Tuning a minibinder against a polyketide cyclase

The starting design is a 65-residue minibinder that lays two helices against a polyketide cyclase from an Actinomycetota bacterium. Every structure here is a prediction, and every effect on binding is judged from those models rather than measured.

Target (possibly one domain of the protein): MAHYRTTVTSPAGADTAYDYLADFASVAQWDPTVSSASLISGEPGALGARYRVVIGRAPLSWTLDYEIVAAERPAGAAAPGGGRVALRARNRDVESYDVITFTPRPDGGTDVSYDARLTGNGPRALFDPGFWLAMQVIGRRARSGLAAAVAALPKPAAS

Starting binder: NPNVSEDDLRILRAFEREMERLFRARRAAREAGDLDEEEEEAMDSEARLMLVMYPLLLDAIYGPQ

Folding the sequences together gives this model.
Amino acid sequence: MAHYRTTVTSPAGADTAYDYLADFASVAQWDPTVSSASLISGEPGALGARYRVVIGRAPLSWTLDYEIVAAERPAGAAAPGGGRVALRARNRDVESYDVITFTPRPDGGTDVSYDARLTGNGPRALFDPGFWLAMQVIGRRARSGLAAAVAALPKPAAS
Amino acid sequence: NPNVSEDDLRILRAFEREMERLFRARRAAREAGDLDEEEEEAMDSEARLMLVMYPLLLDAIYGPQ
Repeated sequence: MAHYRTTVTSPAGADTAYDYLADFASVAQWDPTVSSASLISGEPGALGARYRVVIGRAPLSWTLDYEIVAAERPAGAAAPGGGRVALRARNRDVESYDVITFTPRPDGGTDVSYDARLTGNGPRALFDPGFWLAMQVIGRRARSGLAAAVAALPKPAAS
Repeated sequence: NPNVSEDDLRILRAFEREMERLFRARRAAREAGDLDEEEEEAMDSEARLMLVMYPLLLDAIYGPQ
């Protein structure tokens, strides 16, 4: 099993960050390993929504169909609670479980945490320390993309 | 490439060696006829995983082509 976790800060309120990232087609905008992502059933960002995500580039690519298995919207702009979206994907080679959390900050921004757990179906690939280290190197670019995308989200309106 | 870290290059070379080891082992097992269908699929799955990851690893280290 490979495990990747990152936390980045957005100037946006938790509702805004949630709306952007919970619509998982957005992953194609920030994760450079993703060549395409599209909603294939359900409502964007809603529980049970399914997204077809293509990772890598032809001819060496995976297709993963992600399903939202938890969709816990932040309790509104005035509420102290955060938000959470969880997604599960499987193909013949791997299984992925991804959790995005949205924690409101005192300054009106949001801490966004992305936690991905990847399990391979092969006998040795995901038990090899070299594979895990390669995943960390690849993940640096995804972190940079996520950070840039959520940093560009609009701040809450001045009150 | 002057902006590439030695640690990243060490990881890349280790990944390349493991990829070559896997493909050699997979070929040898097929030629020997030692694999049942489930074992062959597991080796094929592992090979596909490494082939998808390799360009992504190169992009992360050297930048996109």

The binder's first helix rests I11 and F15 on a target helix around A134, while its D8 forms a salt bridge with target R140. The second helix sets L49, V52, M53, L56 and L57 against a greasy surface that includes target W62, F131 and I138. Below, mutated residues are always the binder's, and the residues they touch are the target's. The starting design is the first running best.

1. F15→E + E46→R + L57→Q. F15 and L57 both rest on A134, and E46 hydrogen-bonds to the backbone of R124. This set likely makes the binder far looser than the running best. No reliable pose emerges, plausibly because two hydrophobic contacts turn polar at once.

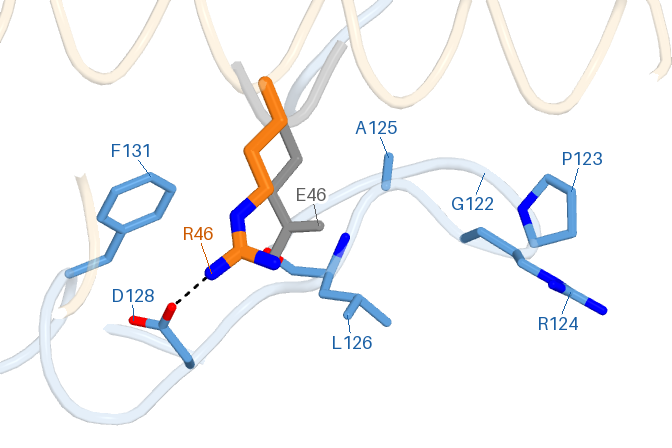
E46→R near target R124 and A125, with the old side chain gray, the new one orange and target residues blue. Only one of the repeated predictions is pictured each time, with dashes for its possible hydrogen bonds; the description keeps to bonds found in a majority of the models.

2. E18→R + E41→S + L51→F + L57→I. E18 and E41 sit near the like-charged D128 and D93, L51 touches target L60, and L57 covers A134, V137 and I138. Binding is expected to decrease. R18 gains a salt bridge to D128, but F51 only grazes L60 and I57 loses V137, so weaker packing may outweigh better charge pairing.

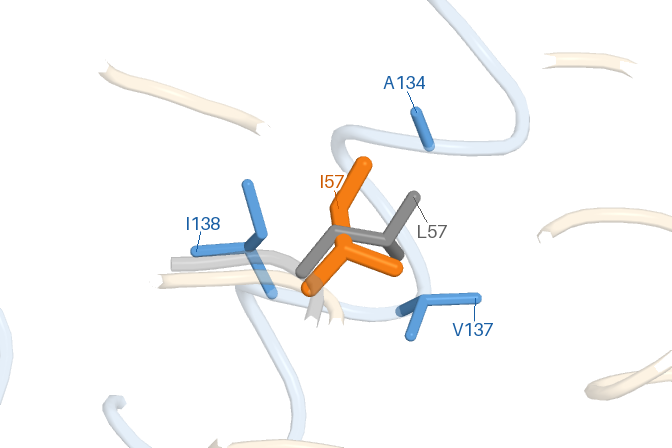
L57→I beside target A134, V137 and I138.

3. E18→D + E46→D + M53→E + A60→K. E18 lies near D128, E46 meets R124 and A125, M53 nestles among F131, A134, M135 and I138, and A60 touches V137. This mutant is predicted to be a far worse binder, with no dependable pose. Burying a charge at 53, away from water, is one likely cost.

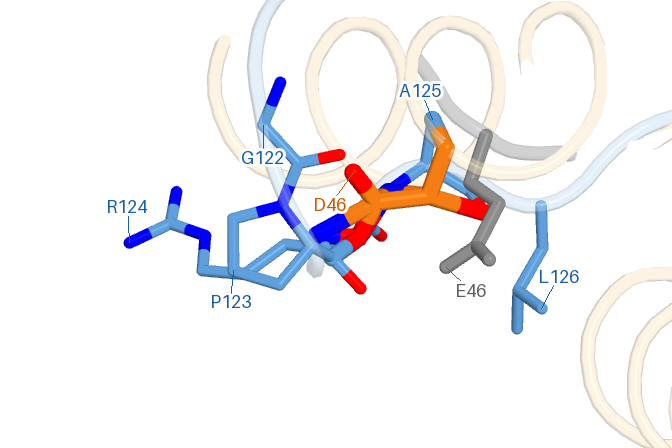
E46→D beside target R124, A125 and L126.

4. I11→L + R21→Q + P55→V. I11 spans L133, A134 and V137, R21 sits near the like-charged R124, and P55 brushes target R57. Under these mutations, modelled binding is worse. V55 reaches target L60 and Q21 leaves the interface, while L11 keeps only L133. Leucine's different branching may fit this spot less well.

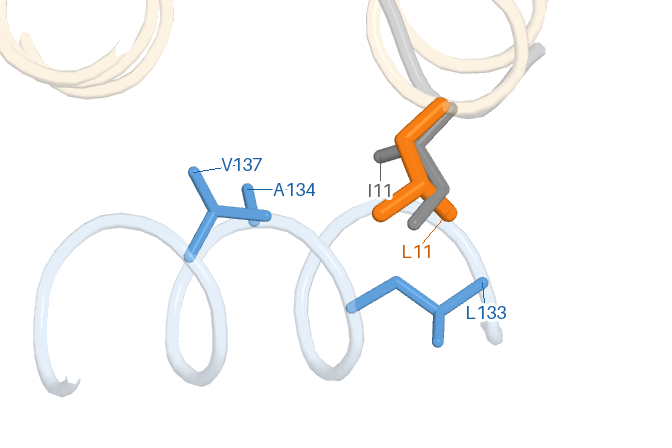
I11→L against target L133, A134 and V137.

5. E18→L + P55→I + L57→V. The old residues sit by D128, target R57 and the A134–I138 stretch, respectively. Predicted affinity is similar, and the running best stays. L18 lies against D128 and F131, I55 skims target L60, and V57 loses V137, so gains and losses may cancel.

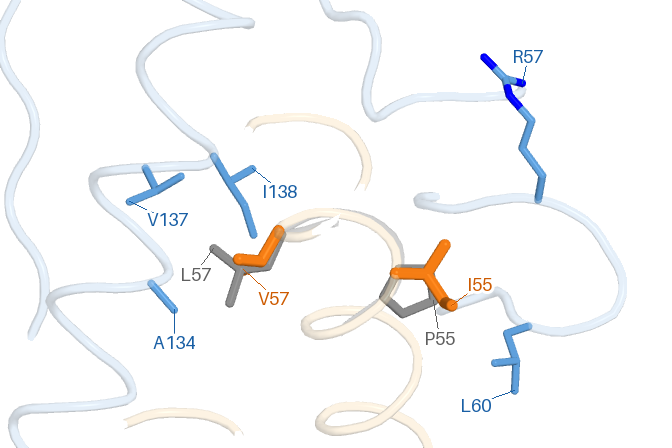
L57→V and P55→I with target R57, L60, A134, V137 and I138.

6. R21→D + E41→Y + S45→Y + D59→E. R21 is near R124, E41 is near D93, S45 hydrogen-bonds to D93, and D59 pairs with target R57. The combination likely loosens binding greatly, and the model finds no convincing pose. Tyrosine may be too bulky for the place serine fills.

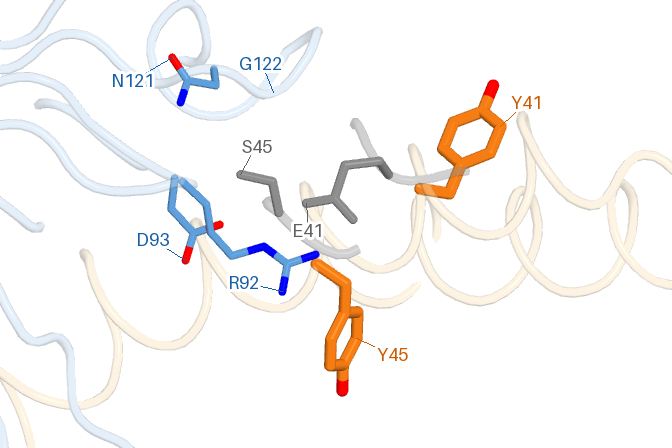
S45→Y and E41→Y, laid onto the earlier design's pose, near target R92 and D93.

7. D8→T + L49→F + L57→F. D8 pairs with R140, L49 touches W62, L126 and F131, and L57 lies on the target helix. Binding is expected to fall sharply, and the placement becomes uncertain. The salt-bridging acid is gone, and the rings may crowd sites that accommodate leucine.

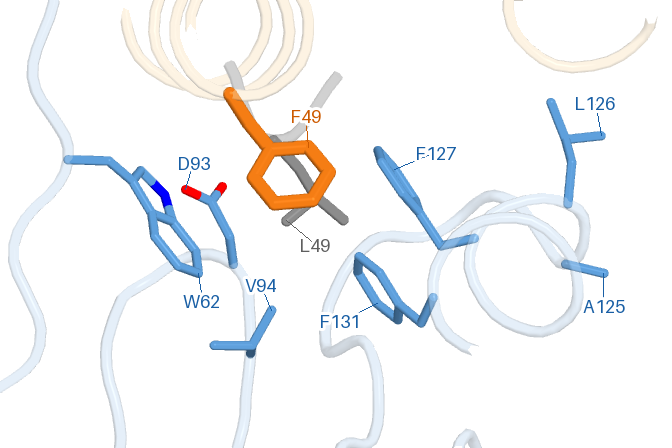
L49→F among target W62, L126 and F131.

8. E41→D + L51→F + A60→L. E41 neighbors D93, L51 touches target L60, and A60 touches V137. The models make this a worse binder. D41 pairs with R92, and the new leucine reaches P32, V137, I138 and R141, yet those gains leave the loss unexplained. As in mutant 2, F51 hardly meets its partner and binder V52 loses target L60.

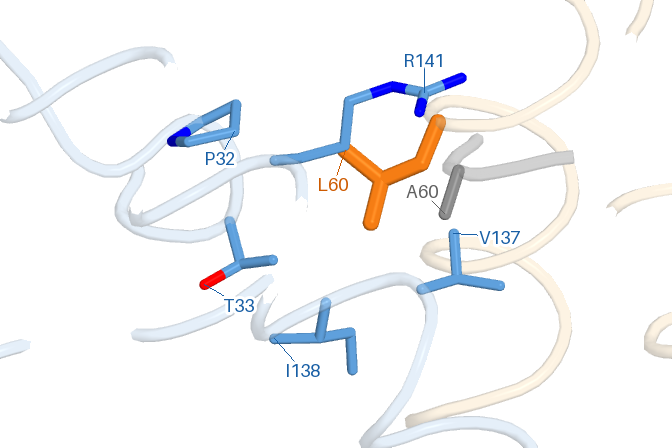
A60→L with target P32, V137, I138 and R141.

9. M53→K + A60→R. M53 sits in the hydrophobic patch by F131 and M135, and A60 rests on V137. Under this pair, predicted binding is far worse, with no trustworthy pose. Lysine probably suits the patch no better than glutamate, and arginine at 60 may be repelled by target R141.

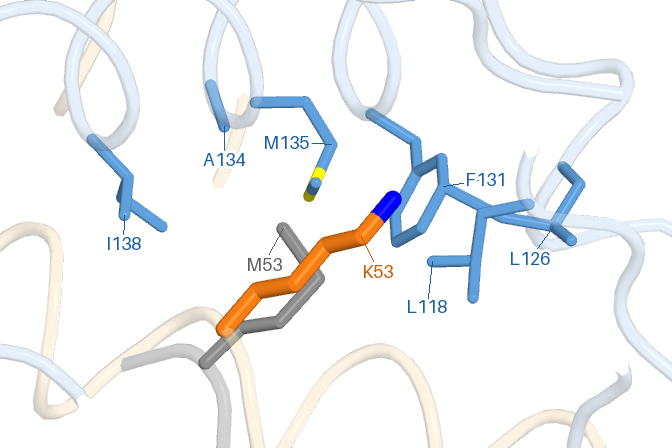
M53→K, laid onto the earlier design's pose, among target F131, A134, M135 and I138.

10. I11→V + M53→F. I11 touches L133, A134 and V137, and M53 touches F131, A134, M135 and I138. Predicted affinity is higher, making this the new running best. V11 keeps isoleucine's partners, while F53 settles against W62, F131 and M135. A ring among aromatic neighbors is an appealing explanation, though neither mutation is tried alone.

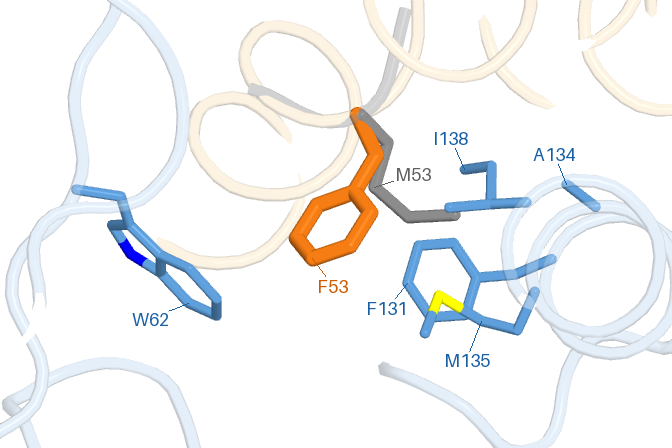
M53→F with target W62, F131 and M135.

11. E18→D + L49→T + V52→I. E18 presses against D128, L49 touches W62, L126 and F131, and V52 now touches only W62. These changes likely tighten binding, and all carry forward. D18 hydrogen-bonds to the backbone of G130, T49 keeps W62 and F131, and I52 spans target L60, S61 and W62. The new hydrogen bond and wider packing may both help.

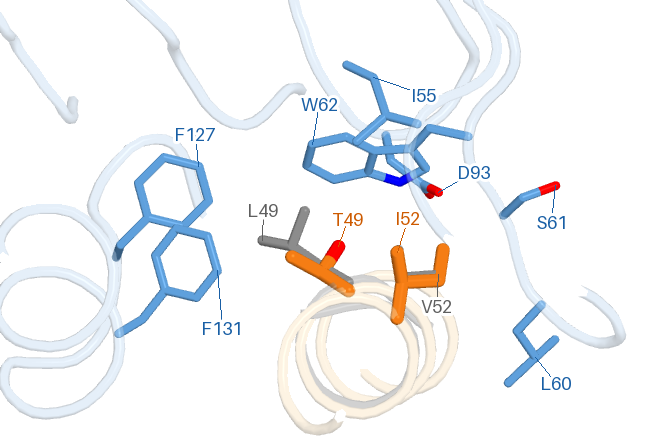
L49→T and V52→I beside target L60, S61, W62 and F131.

12. A14→I + E46→Q + L51→R + P55→M. A14 grazes G130, E46 now sits near the like-charged D128, L51 touches target L60, and P55 has no lasting contact. Binding is expected to increase, so this becomes the running best. I14 reaches L133, Q46 meets A125, and M55 covers target G56, R57 and L60, though R51 only skims L60. Added packing and reduced repulsion are plausible contributors.

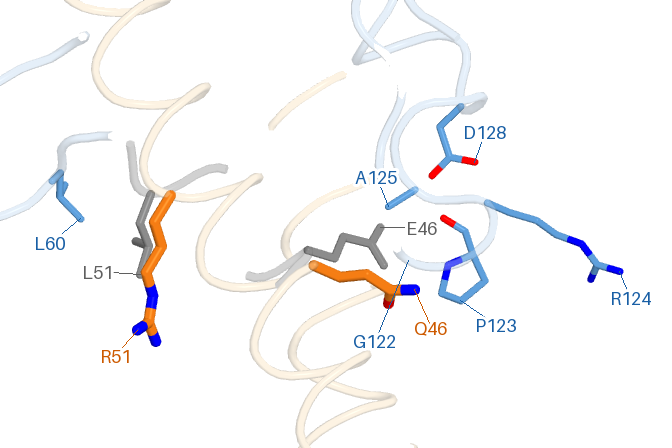
E46→Q and L51→R with target L60, A125 and D128.

13. V11→I + F15→L + D18→S + E41→K. V11 touches L133 and V137, F15 covers G130, F131 and A134, D18 bonds to G130, and E41 neighbors D93. This is predicted to be a worse binder than the running best. I11 adds A134 and S18 bonds to D128, but L15 scarcely reaches its partners and K41 finds none. Losing the ring and the G130 bond may be the cost.

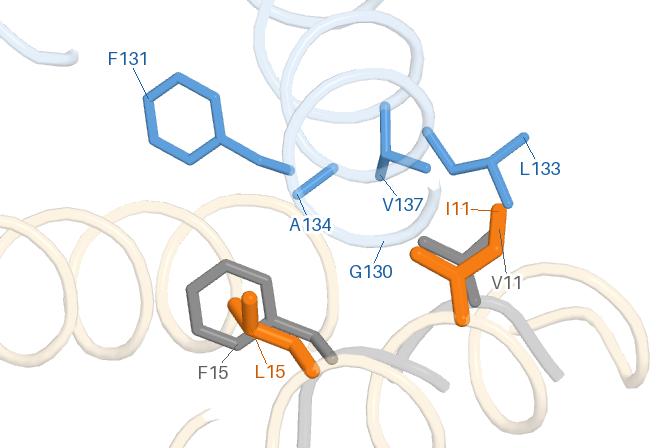
V11→I and F15→L along target G130, F131, L133, A134 and V137.

14. V11→K + I52→Q + A60→R + Q65→F. V11 rests on L133 and V137, I52 on target L60 to W62, and A60 on V137 and I138, while Q65 brushes R141. Modelled binding is far worse, and no credible pose remains. Polar side chains at three hydrophobic contacts probably undo the fit.

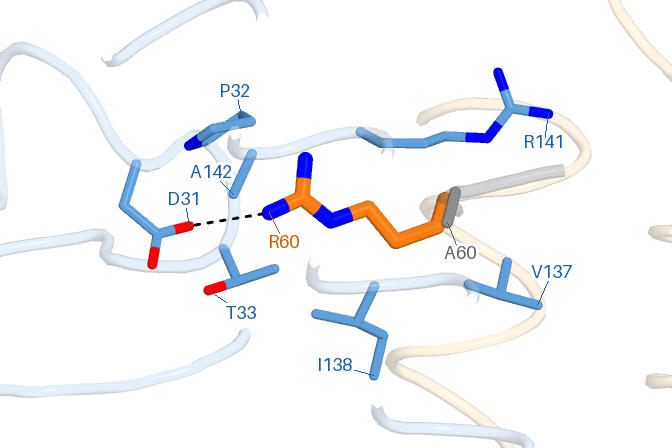
A60→R near target V137, I138 and R141.

15. L22→F + M50→F. L22 has no lasting target contact, and M50 touches F131. Predicted affinity is higher, and both mutations are kept. F50 lies against D128 as well as F131, which may extend the aromatic cluster. F22 stays off the target, so any contribution from it is presumably indirect.

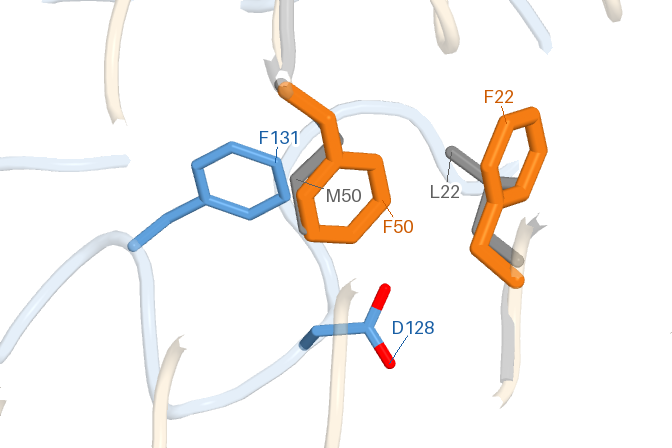
M50→F and L22→F, with target D128 and F131.

16. D18→N + T49→L + L57→Q + A60→R. D18 bonds to G130, T49 touches W62 and F131, and L57 and A60 share V137. This set likely makes the binder far looser, with no settled pose. Earlier designs accommodate leucine at 49, so suspicion falls more on Q57 and R60, both seen in other steep drops.

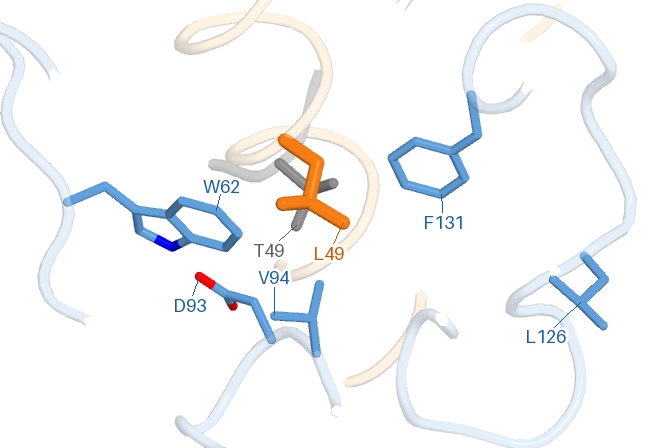
T49→L among target W62, L126 and F131.

17. N1→D + R26→F + T49→I. N1 and R26 make no lasting target contact, and T49 touches W62 and F131. Binding is expected to stay level, so the running best stands. D1 and F26 remain off the target. I49 adds D93 and V94 while binder F50 loses D128, perhaps an even trade.

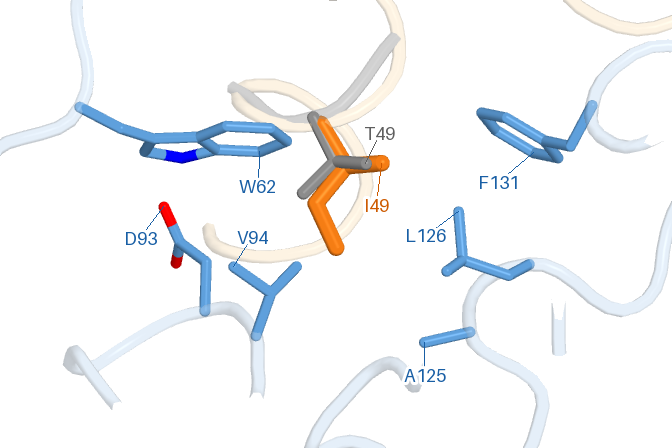
T49→I with target W62, D93, V94 and F131.

The best design overall is mutant 15, which also inherits the mutations of mutants 10, 11 and 12. It has a confidently modelled interface and is predicted to bind far better than the start.

Final binder: NPNVSEDDLRVLRIFERDMERFFRARRAAREAGDLDEEEEEAMDSQARTFRIFYMLLLDAIYGPQ

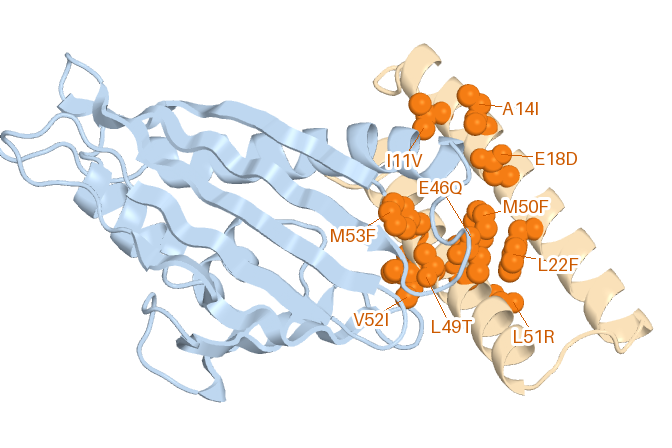
The final complex, with the target pale blue, the binder pale orange and side chains that differ from the start as orange spheres.

So what does this target want? The predictions favor a hydrophobic center, with binder F15, F50 and F53 gathered around target F131, and I52 and F53 against target W62. Binder V11, I14, L56, L57 and a small A60 line the target helix from L133 to I138, and M55 covers the target's G56–L60 loop. Position 49 accepts threonine or isoleucine.

Around that center, the favored design keeps polar partners: binder D8 with target R140, D18 with the G130 backbone, R21 with D128, S45 and R48 with D93, and D59 with R57.

The predictions disfavor charges at binder positions 53 and 60, polar replacements at 11, 15, 52 and 57, and added rings at 45, 49, 51 and 57. Every mutation here arrives in company, so these are patterns rather than isolated effects, and the best supported is to avoid a long positive side chain at 60.